# Minibinder design against the bacterial ribonuclease P protein component

Target sequence: MKKAYRVKSDKDFQAIFTEGRSVANRKFVVYSLEKDQSHYRVGLSVGKRLGNAVVRNAIKRKLRHVLMELGPYLGTQDFVVIARKGVEELDYSTMKKNLVHVLKLAKLYQEGSIREKEI

Starting binder sequence: NPEDFDFEKALSVLKTLGEEVSDFALDMYDLFKEEAEKLSTAEKARLFEAVLRDIYRFNGLGQ

In silico complex, binder last:
Amino acid sequence: MKKAYRVKSDKDFQAIFTEGRSVANRKFVVYSLEKDQSHYRVGLSVGKRLGNAVVRNAIKRKLRHVLMELGPYLGTQDFVVIARKGVEELDYSTMKKNLVHVLKLAKLYQEGSIREKEI
Amino acid sequence: NPEDFDFEKALSVLKTLGEEVSDFALDMYDLFKEEAEKLSTAEKARLFEAVLRDIYRFNGLGQ
């Protein structure tokens, strides 16, 4: 995932958590914050309860691949995806389903209007 | 007062909520513990309030 699409600074993470909106499903919590910008930025939070550093990095890689696939459907907000306990057990397709679901709840995902996909 | 925020007491409160209330509260304890360390005392207090707010909101969804 390109560096420009990542929330990088602690200040930006903190603003999303404290000023933003939040939604959750069984696998994810998503915090989001409106920004004056041309594309989304995403941050990931994968806690130590989900595994050791190798396991956590594998979860993050899989999440980034899913989010890159979903990119054409995402708006221009900053958001953080927080993995809940149980995410470490998910395969790619199940992770994608749960992520699409929570992103729709967060109003970050444009469903049905596949302008970029109709071709 | 944000300057009087007791970080260790806040961690203890969230840990207890996580152990006694719900898995969601455990997830929020992990978030707070990982993200708060780099913050000023006032910023820690604001994050704690956001985390507590969400434990309250989302327990209703998990119950």

All structures and changes in binding described here are computed predictions, not measurements.

## Trial 1: Asp54 to Leu

Changing Asp54 to Leu, in the binder's third helix, causes a large decrease in predicted affinity. The aspartate hydrogen-bonds to Ser22 and Tyr31 on the target's strands. Leucine cannot accept bonds from these hydroxyl groups, which may explain the loss, but the variant has no reliably modelled binding position to confirm it.

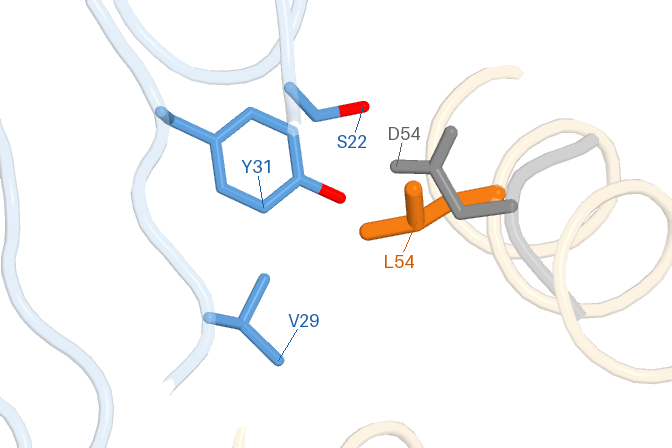
Asp54 to Leu near target Ser22, Val29 and Tyr31, with the old side chain in gray, the new one in orange and target residues in blue. Throughout, dashed lines are the polar contacts of just the one model drawn; the text follows the consensus of the predictions, so the two can differ.

## Trial 2: Ala50 to Trp

With Ala50 changed to Trp, also in helix 3, the binder ranks worse. Alanine only grazes the target's Phe17, Thr18 and Tyr31. Tryptophan may be too bulky for the space between them, although this variant cannot be placed on the target with confidence either.

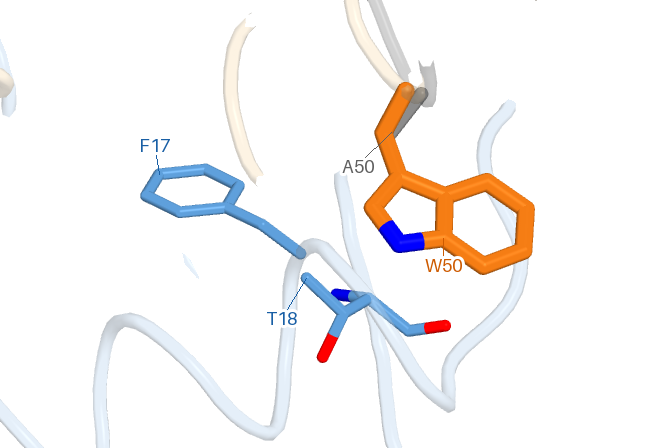
Ala50 to Trp, beside target Phe17 and Thr18.

## Trial 3: Glu35 to Arg and Asn59 to Lys

Together, Glu35 to Arg in helix 2 and Asn59 to Lys in a loop greatly increase predicted affinity, and this design becomes the incumbent. Glu35 rests against the target's Phe17. Arginine keeps that contact, reaches target Phe13 and forms a salt bridge with target Asp10. Neither residue at position 59 makes a lasting contact.

Elsewhere, binder Glu34 gains a hydrogen bond to target Ser45, while binder Asp30 loses its salt bridge to target Arg49. Replacing a negative charge with a positive one near the target's Asp10 is a plausible benefit, but the trial does not separate the two substitutions.

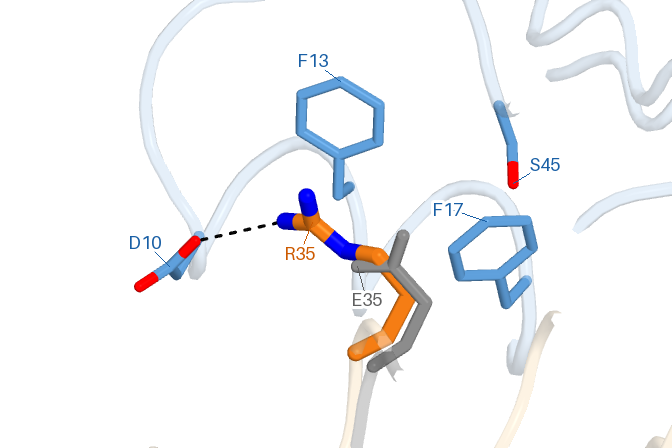
Glu35 to Arg, with target Asp10, Phe13, Phe17 and Ser45.

## Trial 4: Arg35 to Gln

Changing Arg35 to Gln gives a binder that ranks worse than the incumbent. The shorter, neutral glutamine still touches the target's Phe17 but loses Phe13 and the salt bridge to Asp10. Binder Lys38 pairs with target Asp10 instead, apparently without making up for what arginine provides.

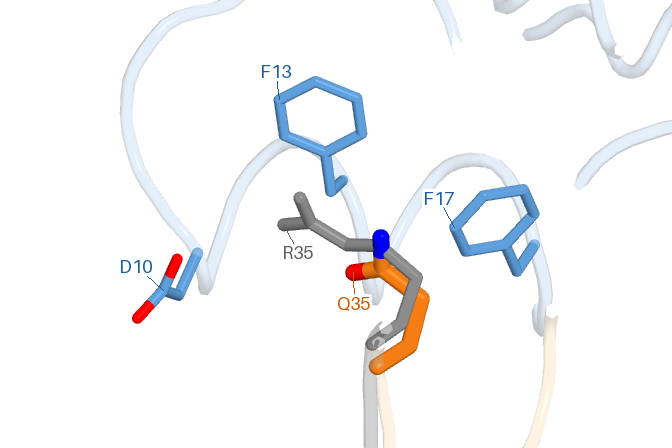
Arg35 to Gln, facing target Asp10, Phe13 and Phe17.

## Trial 5: Phe24 to Tyr

Predicted affinity decreases when Phe24, in helix 2, becomes Tyr. Phenylalanine lies against the target's Val29 and Arg84, and tyrosine keeps only Val29. Nearby, binder Met28 shifts from target Val29 to Tyr31. The added hydroxyl gains no hydrogen bond to the target, suggesting that this spot prefers a fully nonpolar ring.

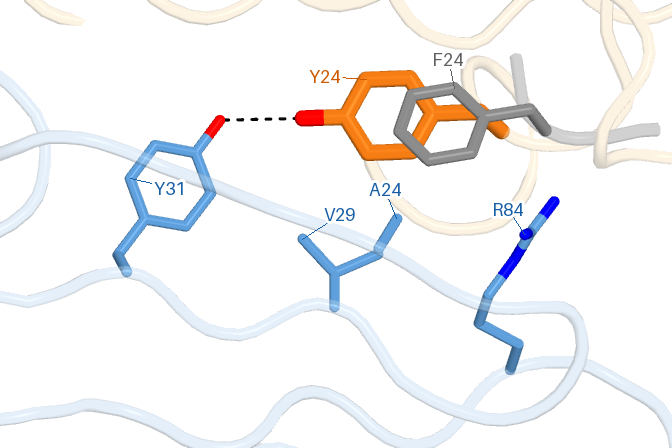
Phe24 to Tyr, among target Ala24, Val29, Tyr31 and Arg84.

## Trial 6: Glu34 to Asp and Glu43 to Gln

The binder carrying Glu34 to Asp in helix 2 and Glu43 to Gln in helix 3 is predicted to bind worse. Glu34 hydrogen-bonds to the target's Ser45, whereas aspartate, one carbon shorter, finds no stable partner. Gln43 still touches target Gln14 but lacks the hydrogen bond that the Glu43 backbone makes to it. Either lost bond could contribute.

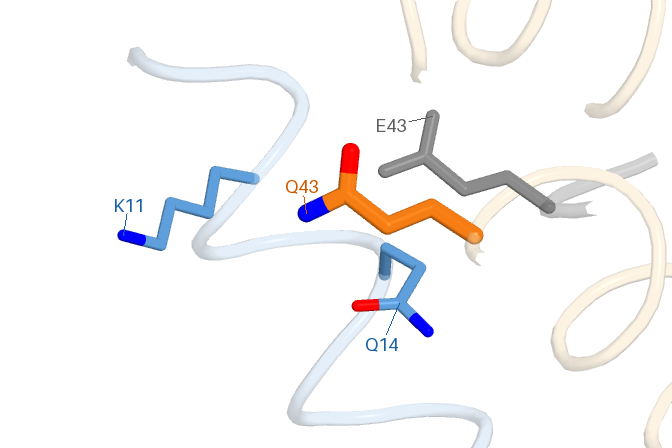
Glu43 to Gln, near target Lys11 and Gln14.

## Trial 7: Leu61 to Phe

Changing Leu61 to Phe, in the binder's C-terminal loop, leaves predicted affinity about the same, and the incumbent stays. Leucine touches the target's Ala24 and hydrogen-bonds through its backbone to target Arg84, while phenylalanine holds no persistent contact. Binder Asp30 regains its salt bridge with target Arg49, so gains and losses may balance, or this loop may simply contribute little.

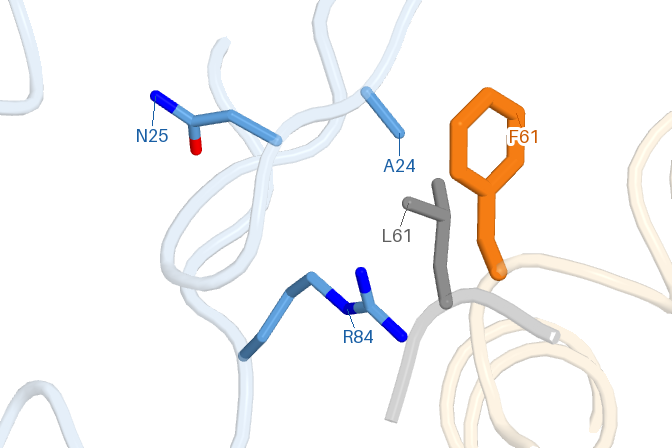
Leu61 to Phe, with target Ala24, Asn25 and Arg84.

## Trial 8: Asp30 to His and Gln63 to Asp

Asp30 to His in helix 2, combined with Gln63 to Asp at the C-terminus, ranks level with the incumbent and is not kept. Asp30 touches the target's Gly47 and Arg49, and histidine retains only Arg49. Either residue at position 63 just brushes target Arg26. Binder Glu34 trades its hydrogen bond to target Ser45 for one to the backbone of target Lys48, so this edge of the interface seems able to rearrange at little cost.

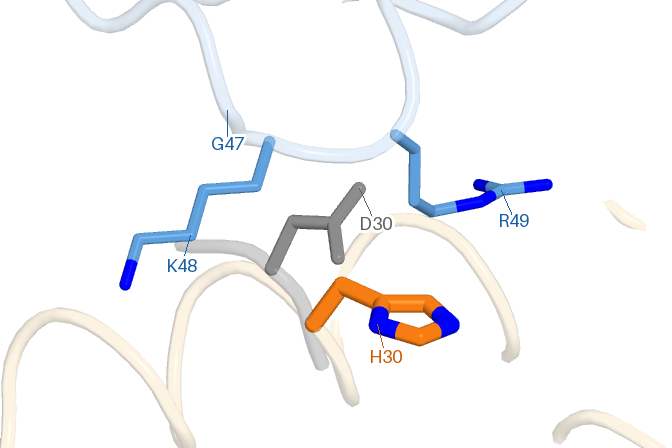
Asp30 to His, beside target Gly47, Lys48 and Arg49.

## Trial 9: Lys33 to Glu

With Lys33 changed to Glu in helix 2, predicted affinity increases, and the variant becomes the incumbent. The lysine has no regular partner on the target, and glutamate makes only glancing contact with target Lys48. Binder Asp30 recovers its salt bridge to target Arg49, while binder Leu26 loses touch with that arginine. The likely benefit is electrostatic, since a negative charge replaces a positive one near two basic target residues.

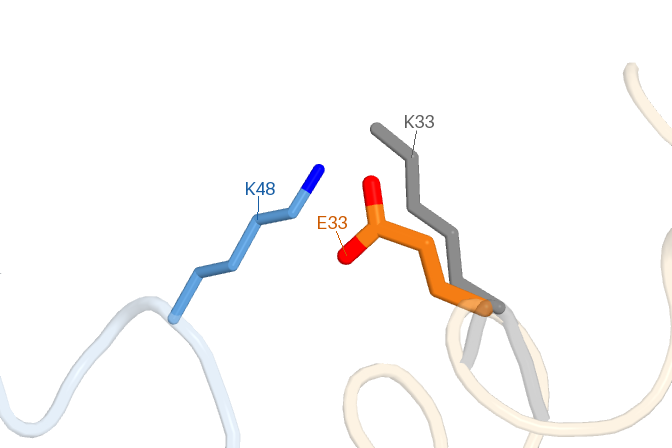
Lys33 to Glu, near target Lys48.

## Trial 10: Ala50 to Val

Changing Ala50 to Val yields a binder that ranks better and takes over as the incumbent. Alanine scarcely reaches the target's Phe17 and Tyr31, whereas valine nestles against both and against target Thr18. Taken with the tryptophan in trial 2, this suggests a small hollow with room for a modest nonpolar side chain.

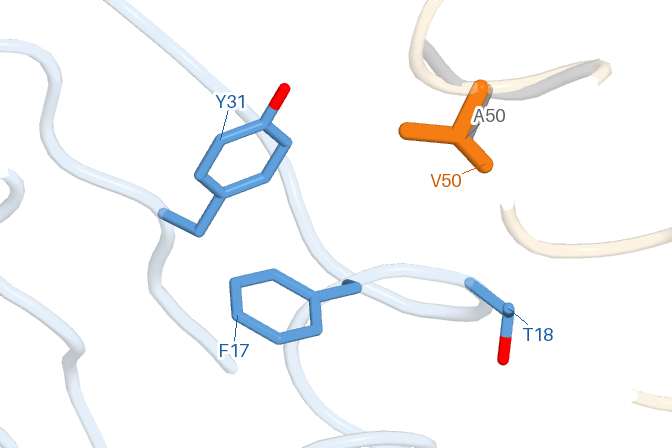
Ala50 to Val, among target Phe17, Thr18 and Tyr31.

## Trial 11: Arg35 to Ile

The Arg35 to Ile variant is predicted to bind worse. Like glutamine, isoleucine keeps the target's Phe17 but gives up Phe13 and the salt bridge to Asp10. Binder Glu43 also loses a hydrogen bond to target Gln14. Hydrophobicity alone seems a poor replacement for a long, positively charged side chain here.

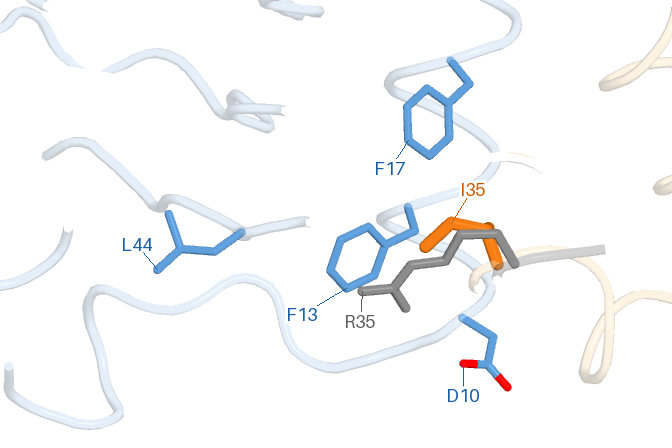
Arg35 to Ile, with target Asp10, Phe13, Phe17 and Leu44.

## Trial 12: Arg35 to Gln and Ala36 to Ser

Pairing Arg35 to Gln with Ala36 to Ser in helix 2 leaves the ranking essentially unchanged, so the incumbent remains. Glutamine again keeps only the target's Phe17, and neither residue at position 36 engages the target. Binder Lys38 and Leu39 pick up contacts with target Asp10 and Gln14, respectively.

The contacts do not clearly explain why glutamine is tolerated here but not in trial 4. The incumbent has also changed since then, so serine cannot be given the credit.

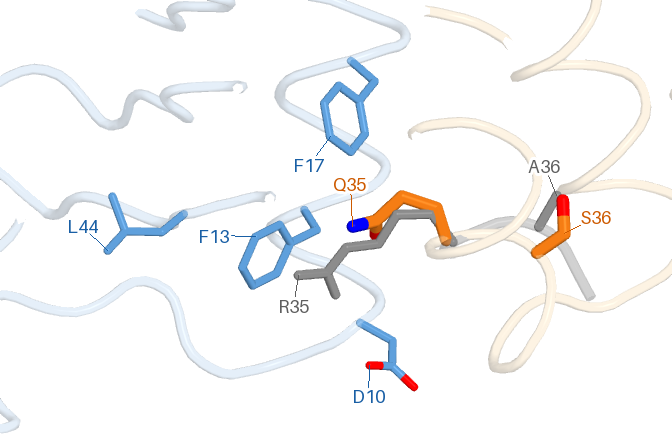
Arg35 to Gln and Ala36 to Ser, with target Asp10, Phe13, Phe17 and Leu44.

## Trial 13: Asp27 to Ala

Predicted affinity decreases sharply when Asp27, in helix 2, becomes Ala. The aspartate forms salt bridges with the target's Arg49 and Arg84 and hydrogen-bonds to the backbone of target Lys85. Alanine does none of this and only skims target Ile82 and Ala83. Binder Asp23 picks up a salt bridge to target Arg84, but that seems unable to replace a carboxylate linking two arginines.

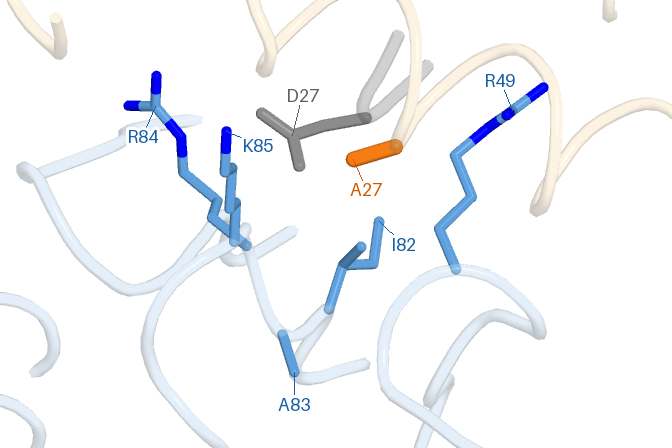
Asp27 to Ala, among target Arg49, Ile82, Ala83, Arg84 and Lys85.

## Trial 14: Asp27 to Trp

Changing Asp27 to Trp makes the binder rank far worse. Tryptophan lies against the target's Phe17, Ser45 and Ile82 and hydrogen-bonds to Ser45, but both salt bridges and the backbone bond to Lys85 are gone. Binder Phe24 and Met28 lose contacts too. Since small and large neutral residues both fare badly, the aspartate's charge and hydrogen bonding probably matter more than filling space.

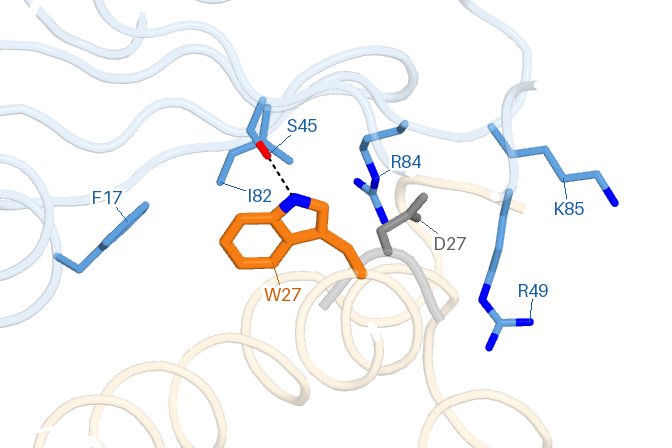
Asp27 to Trp, with target Phe17, Ser45, Arg49, Ile82, Arg84 and Lys85.

## Trial 15: Phe24 to Asp and Leu39 to His

With Phe24 to Asp and the loop substitution Leu39 to His, the design is predicted to bind far worse. Asp24 forms a salt bridge with the target's Arg84 but abandons the ring's contacts with target Ala24 and Val29. His39 touches target Asp10 and Gln14, where leucine only grazes Gln14. Lost nonpolar packing at position 24 would fit trial 5, although the histidine may share responsibility.

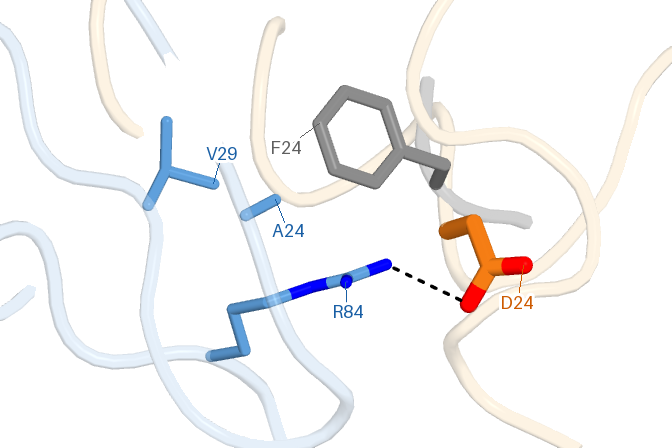
Phe24 to Asp, beside target Ala24, Val29 and Arg84.

## Trial 16: Arg35 to Lys and Gln63 to Asn

Arg35 to Lys with Gln63 to Asn ranks about the same as the incumbent and is not carried forward. Lysine preserves the contacts with the target's Phe13 and Phe17 but not the salt bridge to Asp10. Asparagine loses the hydrogen bond from Gln63 to the backbone of target Arg26. Neither bond appears essential in this combination.

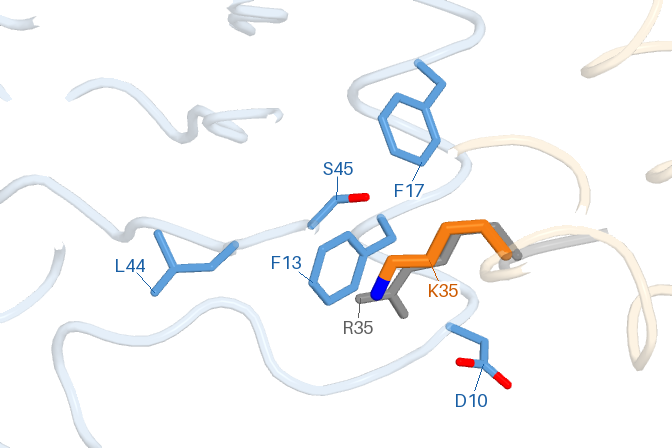
Arg35 to Lys, with target Asp10, Phe13, Phe17, Leu44 and Ser45.

## Final design

The best design is the incumbent from trial 10, carrying Lys33 to Glu, Glu35 to Arg, Ala50 to Val and Asn59 to Lys. It ranks far better than the starting binder, and its interface is predicted with confidence.

Final binder sequence: NPEDFDFEKALSVLKTLGEEVSDFALDMYDLFEERAEKLSTAEKARLFEVVLRDIYRFKGLGQ

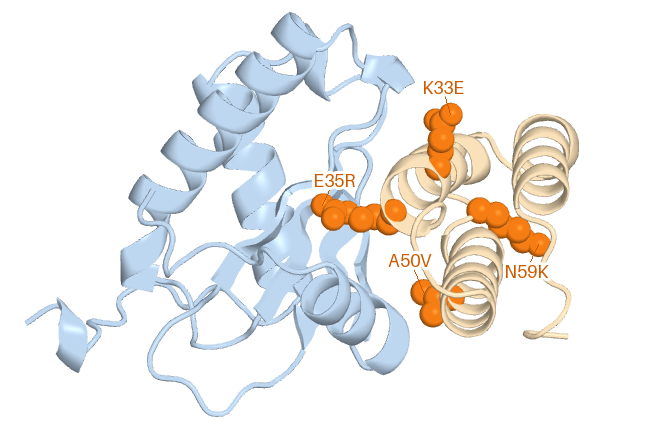
The final complex, with the target in pale blue, the binder in pale orange and side chains that differ from the start as orange spheres.

## What the target wants from a binder

The predictions favor an interface carried by binder helices 2 and 3, with two aspartate anchors. Asp27 joins the target's Arg49, Arg84 and Lys85 backbone, and Asp54 hydrogen-bonds to target Ser22 and Tyr31. Negative charge is also favored at position 33, near target Lys48.

Nonpolar contacts appear sensitive to fit. Position 24 prefers phenylalanine against target Ala24, Val29 and Arg84, and position 50 prefers valine against target Phe17, Thr18 and Tyr31. Position 35 is most consistently served by a long, basic side chain lying along target Phe13 and Phe17, though its salt bridge to Asp10 seems dispensable. Positions 30, 61 and 63 tolerate the changes tried.

The predictions argue against nonpolar replacements for either anchor, added polarity at position 24, tryptophan-sized bulk at position 50 and isoleucine at position 35.